# A nanobody against a VLRF1 release factor domain

The target is the Actinobacteria/chloroflexi VLRF1 release factor domain-containing protein from Actinomycetes.

Target sequence: MAQRIVEVAPERLDGWLERFEANNPGGEPQRVVNLERFDHSPLAVLLLRRGGYAVALAAEDGLLAHKVGSRHVQSRTAAGGWSQQRFARRRGNQADALVGAVQDHFVRILDGQPAPMALLVGGDKALAAEVLADPRLVHLTTLPSRAAYDIGDPKRSVLDETLRRSRRVRVTIEE

Starting nanobody, numbered sequentially along the chain: DVQLQASGGGSVQAGGSLRLSCVASQNVFNTYQTGWYRQVPGSQRERVALIFQGVKDPAGSVEGRFTISRDNAKNSIYLQMNNLKPEDSAVYYCRAGRRRPYWGQGTQVTVSS

Predicted complex (target, then binder):
Amino acid sequence: MAQRIVEVAPERLDGWLERFEANNPGGEPQRVVNLERFDHSPLAVLLLRRGGYAVALAAEDGLLAHKVGSRHVQSRTAAGGWSQQRFARRRGNQADALVGAVQDHFVRILDGQPAPMALLVGGDKALAAEVLADPRLVHLTTLPSRAAYDIGDPKRSVLDETLRRSRRVRVTIEE
Amino acid sequence: DVQLQASGGGSVQAGGSLRLSCVASQNVFNTYQTGWYRQVPGSQRERVALIFQGVKDPAGSVEGRFTISRDNAKNSIYLQMNNLKPEDSAVYYCRAGRRRPYWGQGTQVTVSS
């Protein structure tokens, strides 16, 4: 009665389907009713949390460009002491500064590269939405996409793992 | 001794349609990776559309434009190709079988702009 989704690495799908067929001959007691791939290339990647970010453009065999960084809300000079820091906080908040920096990085890594065919977005949903509201980036929101909002702070290892997991084939099984 | 015969290729203007057919000498279109591949000279064959237990699995580049189907009674698979683009020009091959695949001889599709 119920459907369920299993995620299968694309390189393992053939063996997985072979074993599934052997265990469910003729589609009984279970059958596959859908296969959803996410194999678009190039893939634009935006992972953003308060503690860090990763932006990338991924090809089939690696990253064409990327930038990984941590939160730098007060790395700027503090000339003039407390009033400059207080004024910067009043003009904007720490999230606005992070969002702006990530927007500029994402624009830069996409510049001079093939147009992305899909978008992988993850981390803090609200912050990612603010990044993608930039007129230079809003076109990415019209692309096929996947979300990965259940991730740790983006560092290179999180970027690589999230990218790898985003390519899994979603297999819908029905009983 | 399985033979696959591919047909239905030809020349068409961009935006046009073609329907490819592949007939097998035996009932072999029931395994994973049954479907259609294509190749331009100097490149590897690439997946176009596969079918597994009736579930259609088109490549992202042709999704919404190409539709694979199977007719078990005729030992045949088909590829309906709509809204063709010049980049779809290639030799199209049908495939059947598991790790030891059977390949058709190929059918040329040429799309002019």

Every structure and outcome here is a computed prediction that no experiment has confirmed.

## CDR1 and CDR2

What does p.Gln33Met/p.Asp57Glu do to the starting design? Binder Gln33 hydrogen-bonds to target Asp14, while binder Asp57 touches target Leu35 and forms a salt bridge with Arg37. The step is predicted to be advantageous and becomes the template, the design on which further mutations are made. The pose shifts: Met33 lies against target Asp14, Leu17 and Glu18, Glu57 keeps the aspartate's partners, and binder Tyr37 and Arg47 engage Asp14. Methionine may suit the nonpolar Leu17, though neither mutation is tested alone.

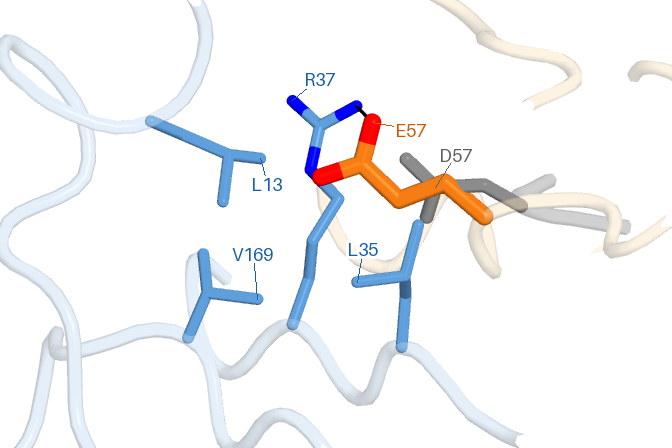
Binder p.Asp57Glu, with the old side chain gray, the new one orange, and target Leu13, Leu35, Arg37 and Val169 blue. Only one of the repeated predictions is pictured each time, with dashes for its possible hydrogen bonds; the discussion ignores those that don't recur across predictions.

How does p.Val55Ala fare? Binder Val55 rests on Val33 and Asn34 of a target strand. Trimming it is predicted to be advantageous, so Ala55 joins the template. Alanine keeps those neighbors and adds target Leu35, while binder Gln53 gains a hydrogen bond to the backbone of target Val32. The smaller side chain probably lets CDR2 settle closer to the strand.

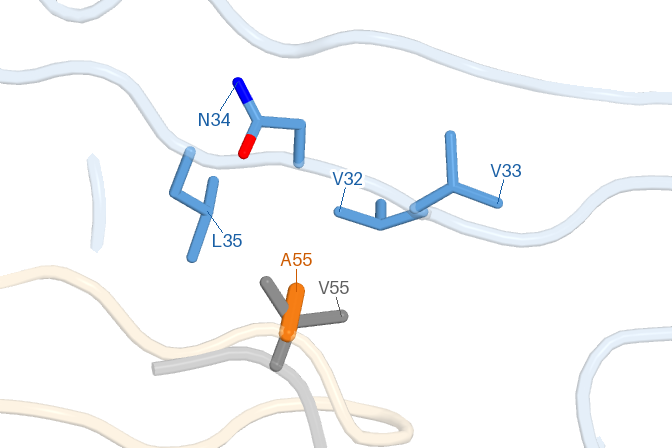
Binder p.Val55Ala beside target Val32, Val33, Asn34 and Leu35.

## The loops facing the target helix and strand

What follows from p.Phe52Asn/p.Ala59Thr/p.Arg95Lys? Binder Phe52 sits among target Leu17, Phe20, Glu21 and Val32, binder Ala59 has no consistent partner, and binder Arg95 pairs with target Glu18. The combination is predicted to be severely damaging, and the template stands. The variant cannot be placed reliably on the target. Losing an aromatic ring from a largely nonpolar patch is a plausible cause, but the other mutations may contribute.

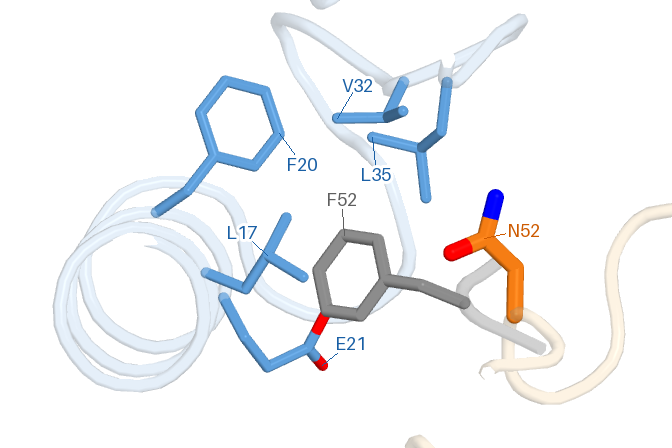
Binder p.Phe52Asn laid onto the template's pose, with target Leu17, Phe20, Glu21, Val32 and Leu35.

And p.Glu57Asp/p.Arg98Phe/p.Arg99Thr? Binder Glu57 contacts target Leu35 and Arg37, binder Arg98 forms a salt bridge with target Glu21, and binder Arg99 makes no lasting contact. Predicted to be strongly advantageous, this step supplies the new template. In a shifted pose, Phe98 covers target Leu17, Glu18 and Glu21, and Thr99 touches target Asp14 and hydrogen-bonds to Glu18. Asp57 keeps its salt bridge, and binder Arg47 pairs with target Asp39. Although acidic, the helix may offer a good packing surface for a ring, but the gain belongs to the mutations together.

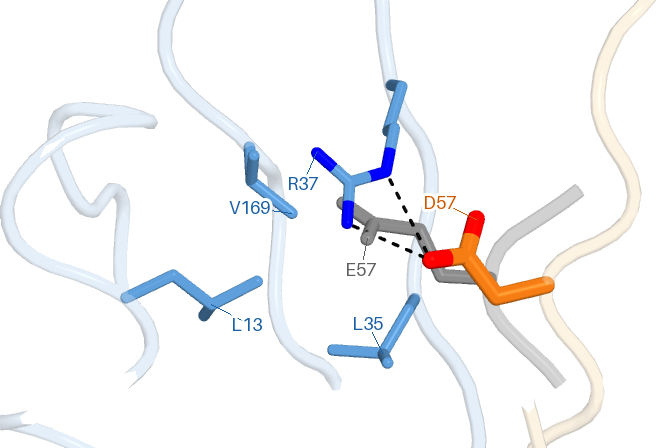
Binder p.Glu57Asp with target Leu13, Leu35, Arg37 and Val169.

What happens with p.Phe52Trp/p.Gly54Asn? Binder Phe52 lies against target Leu17 and Val32, and binder Gly54 shares a backbone hydrogen bond with that valine. The pair is predicted to be highly damaging and is dropped. No dependable pose emerges, so crowding by the larger side chains is only a possible explanation.

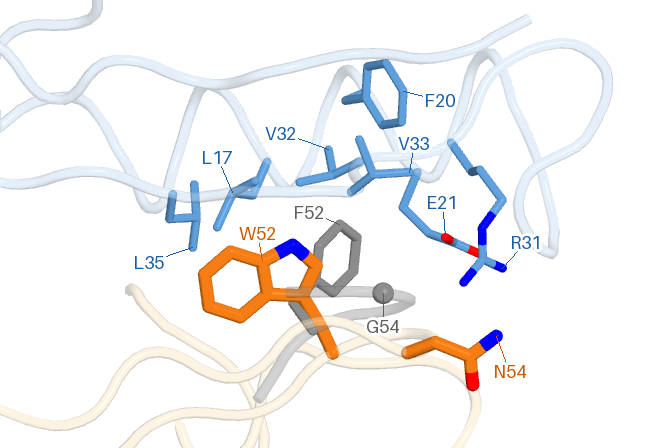
Binder p.Phe52Trp/p.Gly54Asn laid onto the template's pose, near target Leu17, Phe20, Arg31 and Val32.

Where does p.Met33Val/p.Phe98Arg/p.Thr99Gly lead? Binder Met33 touches target Leu17, while binder Phe98 and Thr99 together span target Asp14, Leu17, Glu18 and Glu21. This step is predicted to be very damaging, leaving the template unchanged. Val33 still reaches Leu17, Arg98 forms a salt bridge with Glu21, and the Gly99 backbone bonds to Glu18. These polar links apparently cannot replace the packing lost from CDR3, though the valine may also matter.

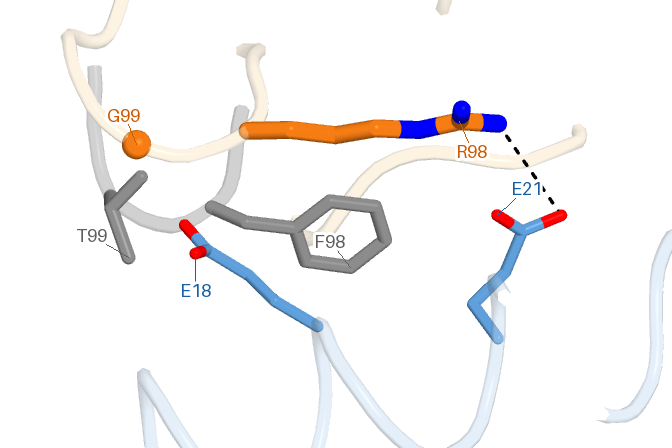
Binder p.Phe98Arg/p.Thr99Gly with target Glu18 and Glu21, the old binder laid onto the new pose.

What is the effect of p.Gln53Thr? Binder Gln53 leans on target Arg31 and hydrogen-bonds to target Glu21 and the Val32 backbone. On its own, the mutation is predicted to be severely damaging, so glutamine stays. The variant's position on the target is uncertain. Threonine is probably too short to link helix and strand as glutamine does.

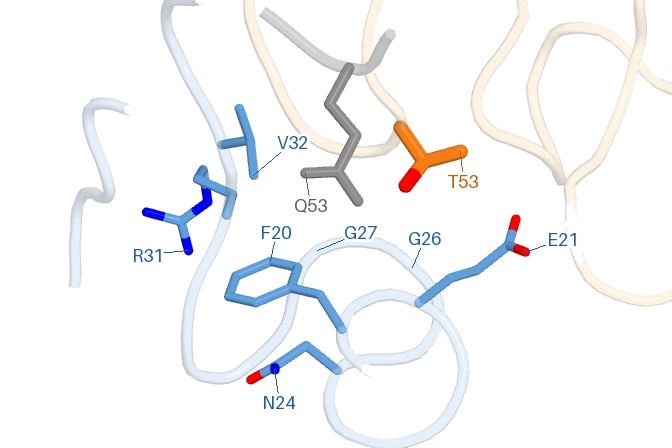
Binder p.Gln53Thr among target residues including Phe20, Glu21, Arg31 and Val32.

How does the template respond to p.Asp57Glu/p.Phe98Glu/p.Thr99Val? Binder Asp57 meets target Leu35 and Arg37, binder Phe98 covers the helix around target Leu17, and binder Thr99 bonds to target Glu18. The set is predicted to be strongly damaging and is not kept. Glu57 only grazes its partners, Glu98 pairs with Arg37, and Val99 moves toward target Glu11 and Asp14. The acidic helix may repel the new carboxylate at 98 and displace CDR3.

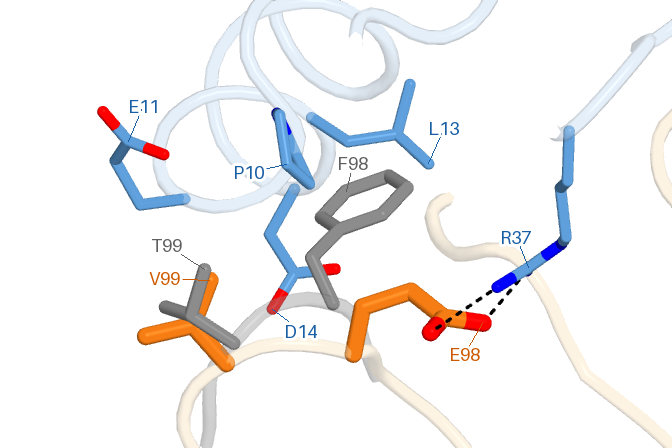
Binder p.Phe98Glu/p.Thr99Val near target Glu11, Asp14 and Arg37, the old binder laid onto the new pose.

What about p.Asp57Ile/p.Phe98Lys? Binder Asp57 forms a salt bridge with target Arg37, and binder Phe98 rests on target Leu17, Glu18 and Glu21. Together the mutations are predicted to be highly damaging, and neither is carried forward. There is no trustworthy pose to read contacts from. Isoleucine cannot form the salt bridge and lysine lacks the flat ring, so either loss could be responsible.

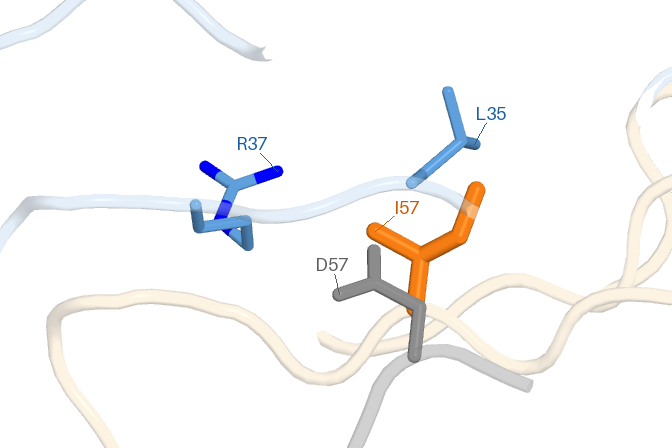
Binder p.Asp57Ile next to target Leu35 and Arg37.

## The CDR2 turn and CDR3

What comes of p.Gly54Arg? Binder Gly54 meets target Val32 backbone to backbone. Arginine here is predicted to be very damaging, and the template keeps glycine. Arg54 forms a salt bridge with target Glu28 but also presses against the positive target Arg31. Elsewhere, binder Thr31, Asp57 and Thr99 lose packing on target Glu21, Leu35 and Glu18, respectively. Its length and charge repulsion may unsettle the wider interface.

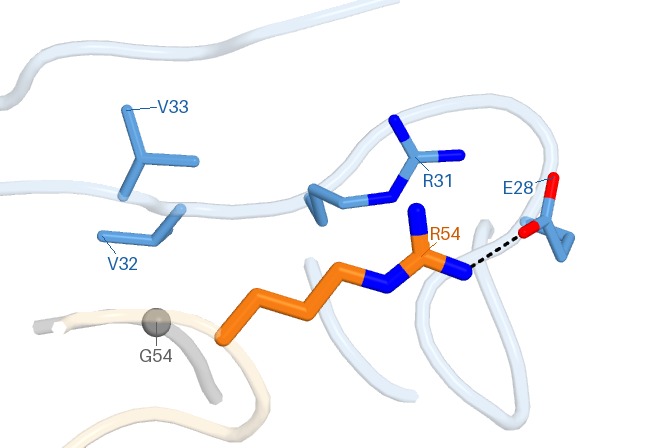
Binder p.Gly54Arg with target Glu28, Arg31, Val32 and Val33.

How does p.Ala55Val/p.Thr99Arg compare with the template? Binder Ala55 touches target Asn34 and Leu35, and binder Thr99 contacts target Asp14 and Glu18. Restoring these starting residues is predicted to be damaging, so the step is set aside. Val55 meets target Val33 and Asn34 but misses Leu35, and binder Gly54 loses its backbone bond. Arg99 lies along target Asp14, Gly15 and Glu18, close to Arg19. Bulk at the strand and like charges at the helix could both contribute.

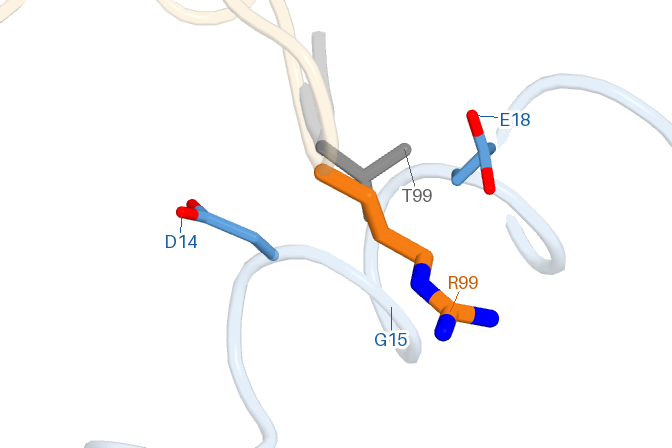
Binder p.Thr99Arg beside target Asp14, Gly15 and Glu18.

What does p.Gly54Thr bring? Binder Gly54, again, hydrogen-bonds to the backbone of target Val32. The mutation is predicted to be tolerated, with essentially no change, and the template stays as it is. Thr54 only brushes target Val32 and Val33, while binder Ala55 gains contact with Val33. That packing may compensate, and it appears that neither glycine nor its backbone bond is indispensable.

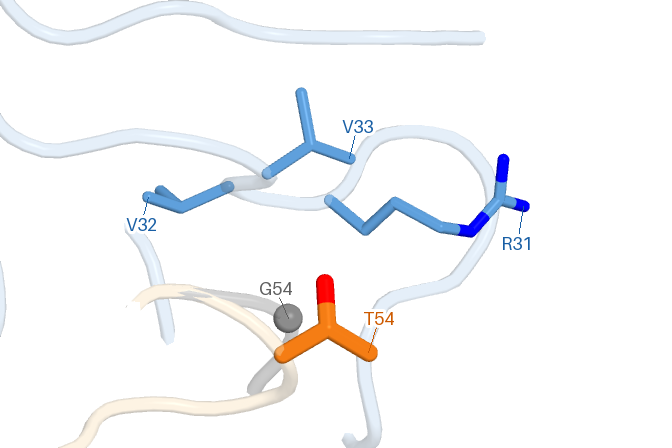
Binder p.Gly54Thr alongside target Arg31, Val32 and Val33.

## Around target Leu17

How does p.Met33Phe turn out? Binder Met33 sits against target Leu17. The swap is predicted to be strongly damaging, and methionine is retained. Phe33 hardly reaches Leu17, and binder Thr99 loses packing on target Glu18, although binder Phe52 picks up target Phe20. A rigid ring probably fits this space less well than a flexible chain.

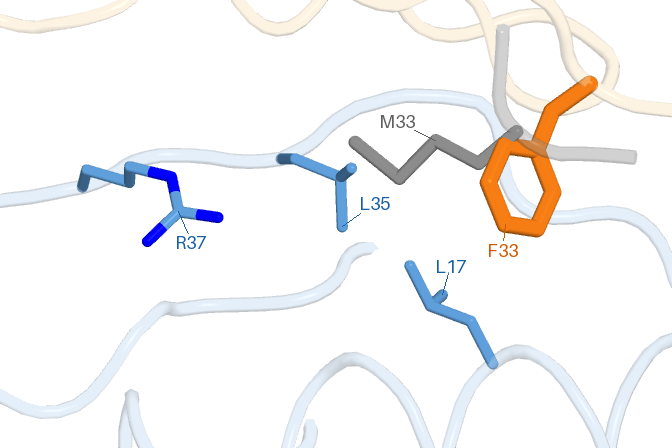
Binder p.Met33Phe with target Leu17, Leu35 and Arg37.

What results from p.Asp57Glu/p.Phe98His? Binder Asp57 contacts target Leu35 and Arg37, and binder Phe98 contacts target Leu17, Glu18 and Glu21. This step is predicted to be severely damaging and is discarded. Its pose is too uncertain for contacts to explain the result. Because Glu57 appears in earlier templates, suspicion leans toward the smaller, more polar histidine, though it is not tested alone.

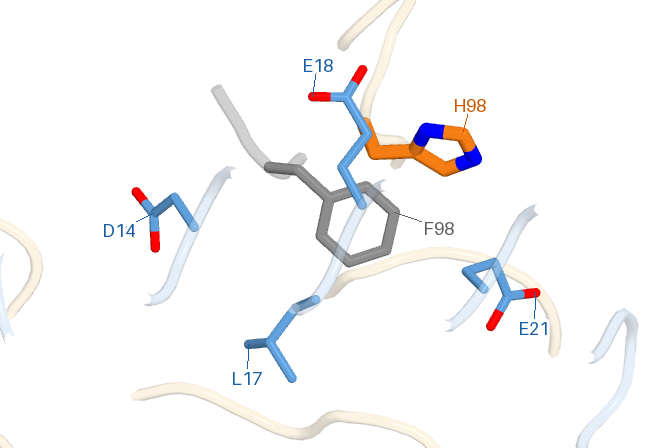
Binder p.Phe98His facing target Asp14, Leu17, Glu18 and Glu21.

And p.Phe98Ala by itself? The ring of binder Phe98 spans target Leu17, Glu18 and Glu21. Removing it is predicted to be highly damaging, so the template holds. Ala98 touches target Asp14 and Glu18 but no longer Leu17 or Glu21, and binder Thr31 and Thr99 also lose packing. This isolated mutation suggests that the ring helps seat CDR3 on the helix.

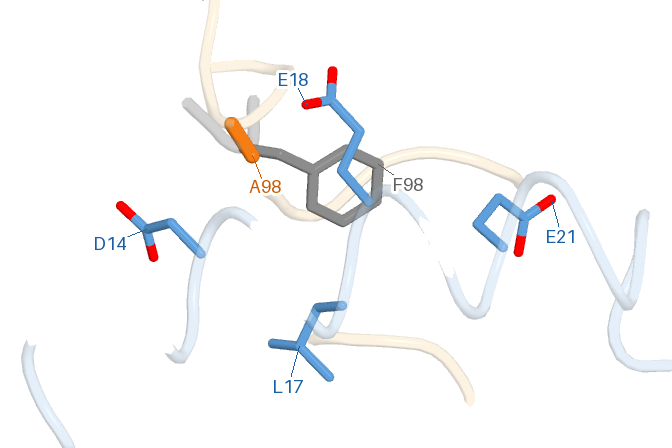
Binder p.Phe98Ala with target Asp14, Leu17, Glu18 and Glu21.

## The whole interface

Which design comes out best? It is the template from the fourth step, which differs from the start by p.Gln33Met/p.Val55Ala/p.Arg98Phe/p.Arg99Thr. Together these mutations are predicted to be strongly advantageous, and the interface is modelled with confidence.

Final sequence: DVQLQASGGGSVQAGGSLRLSCVASQNVFNTYMTGWYRQVPGSQRERVALIFQGAKDPAGSVEGRFTISRDNAKNSIYLQMNNLKPEDSAVYYCRAGFTRPYWGQGTQVTVSS

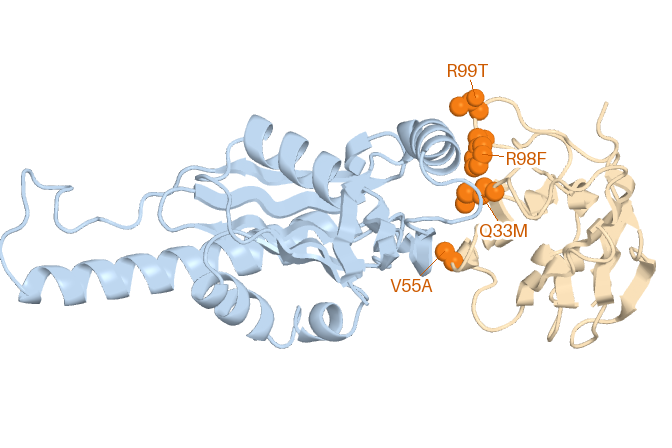
The final complex, with the target pale blue, the binder pale orange and side chains that differ from the start as orange spheres.

What does this target want from a binder? The predictions favor nonpolar cover for target Leu17, supplied by phenylalanines at binder positions 52 and 98 and a flexible methionine at 33, with a small polar Thr99 bonding to target Glu18. Along the strand, they favor binder Gln53 for its long hydrogen-bonding reach, glycine or threonine at 54, alanine at 55, and aspartate at 57 facing target Arg37. Single mutations support the choices at 33, 53, 54, 55 and 98, whereas those at 52, 57 and 99 rest on contacts and combined steps.

On the binder, the predictions argue against phenylalanine at 33, threonine at 53, arginine at 54, valine at 55 and giving up the phenyl ring at 98. Even opposite an acidic helix, they favor a CDR3 that packs closely over one that offers arginines at 98 and 99.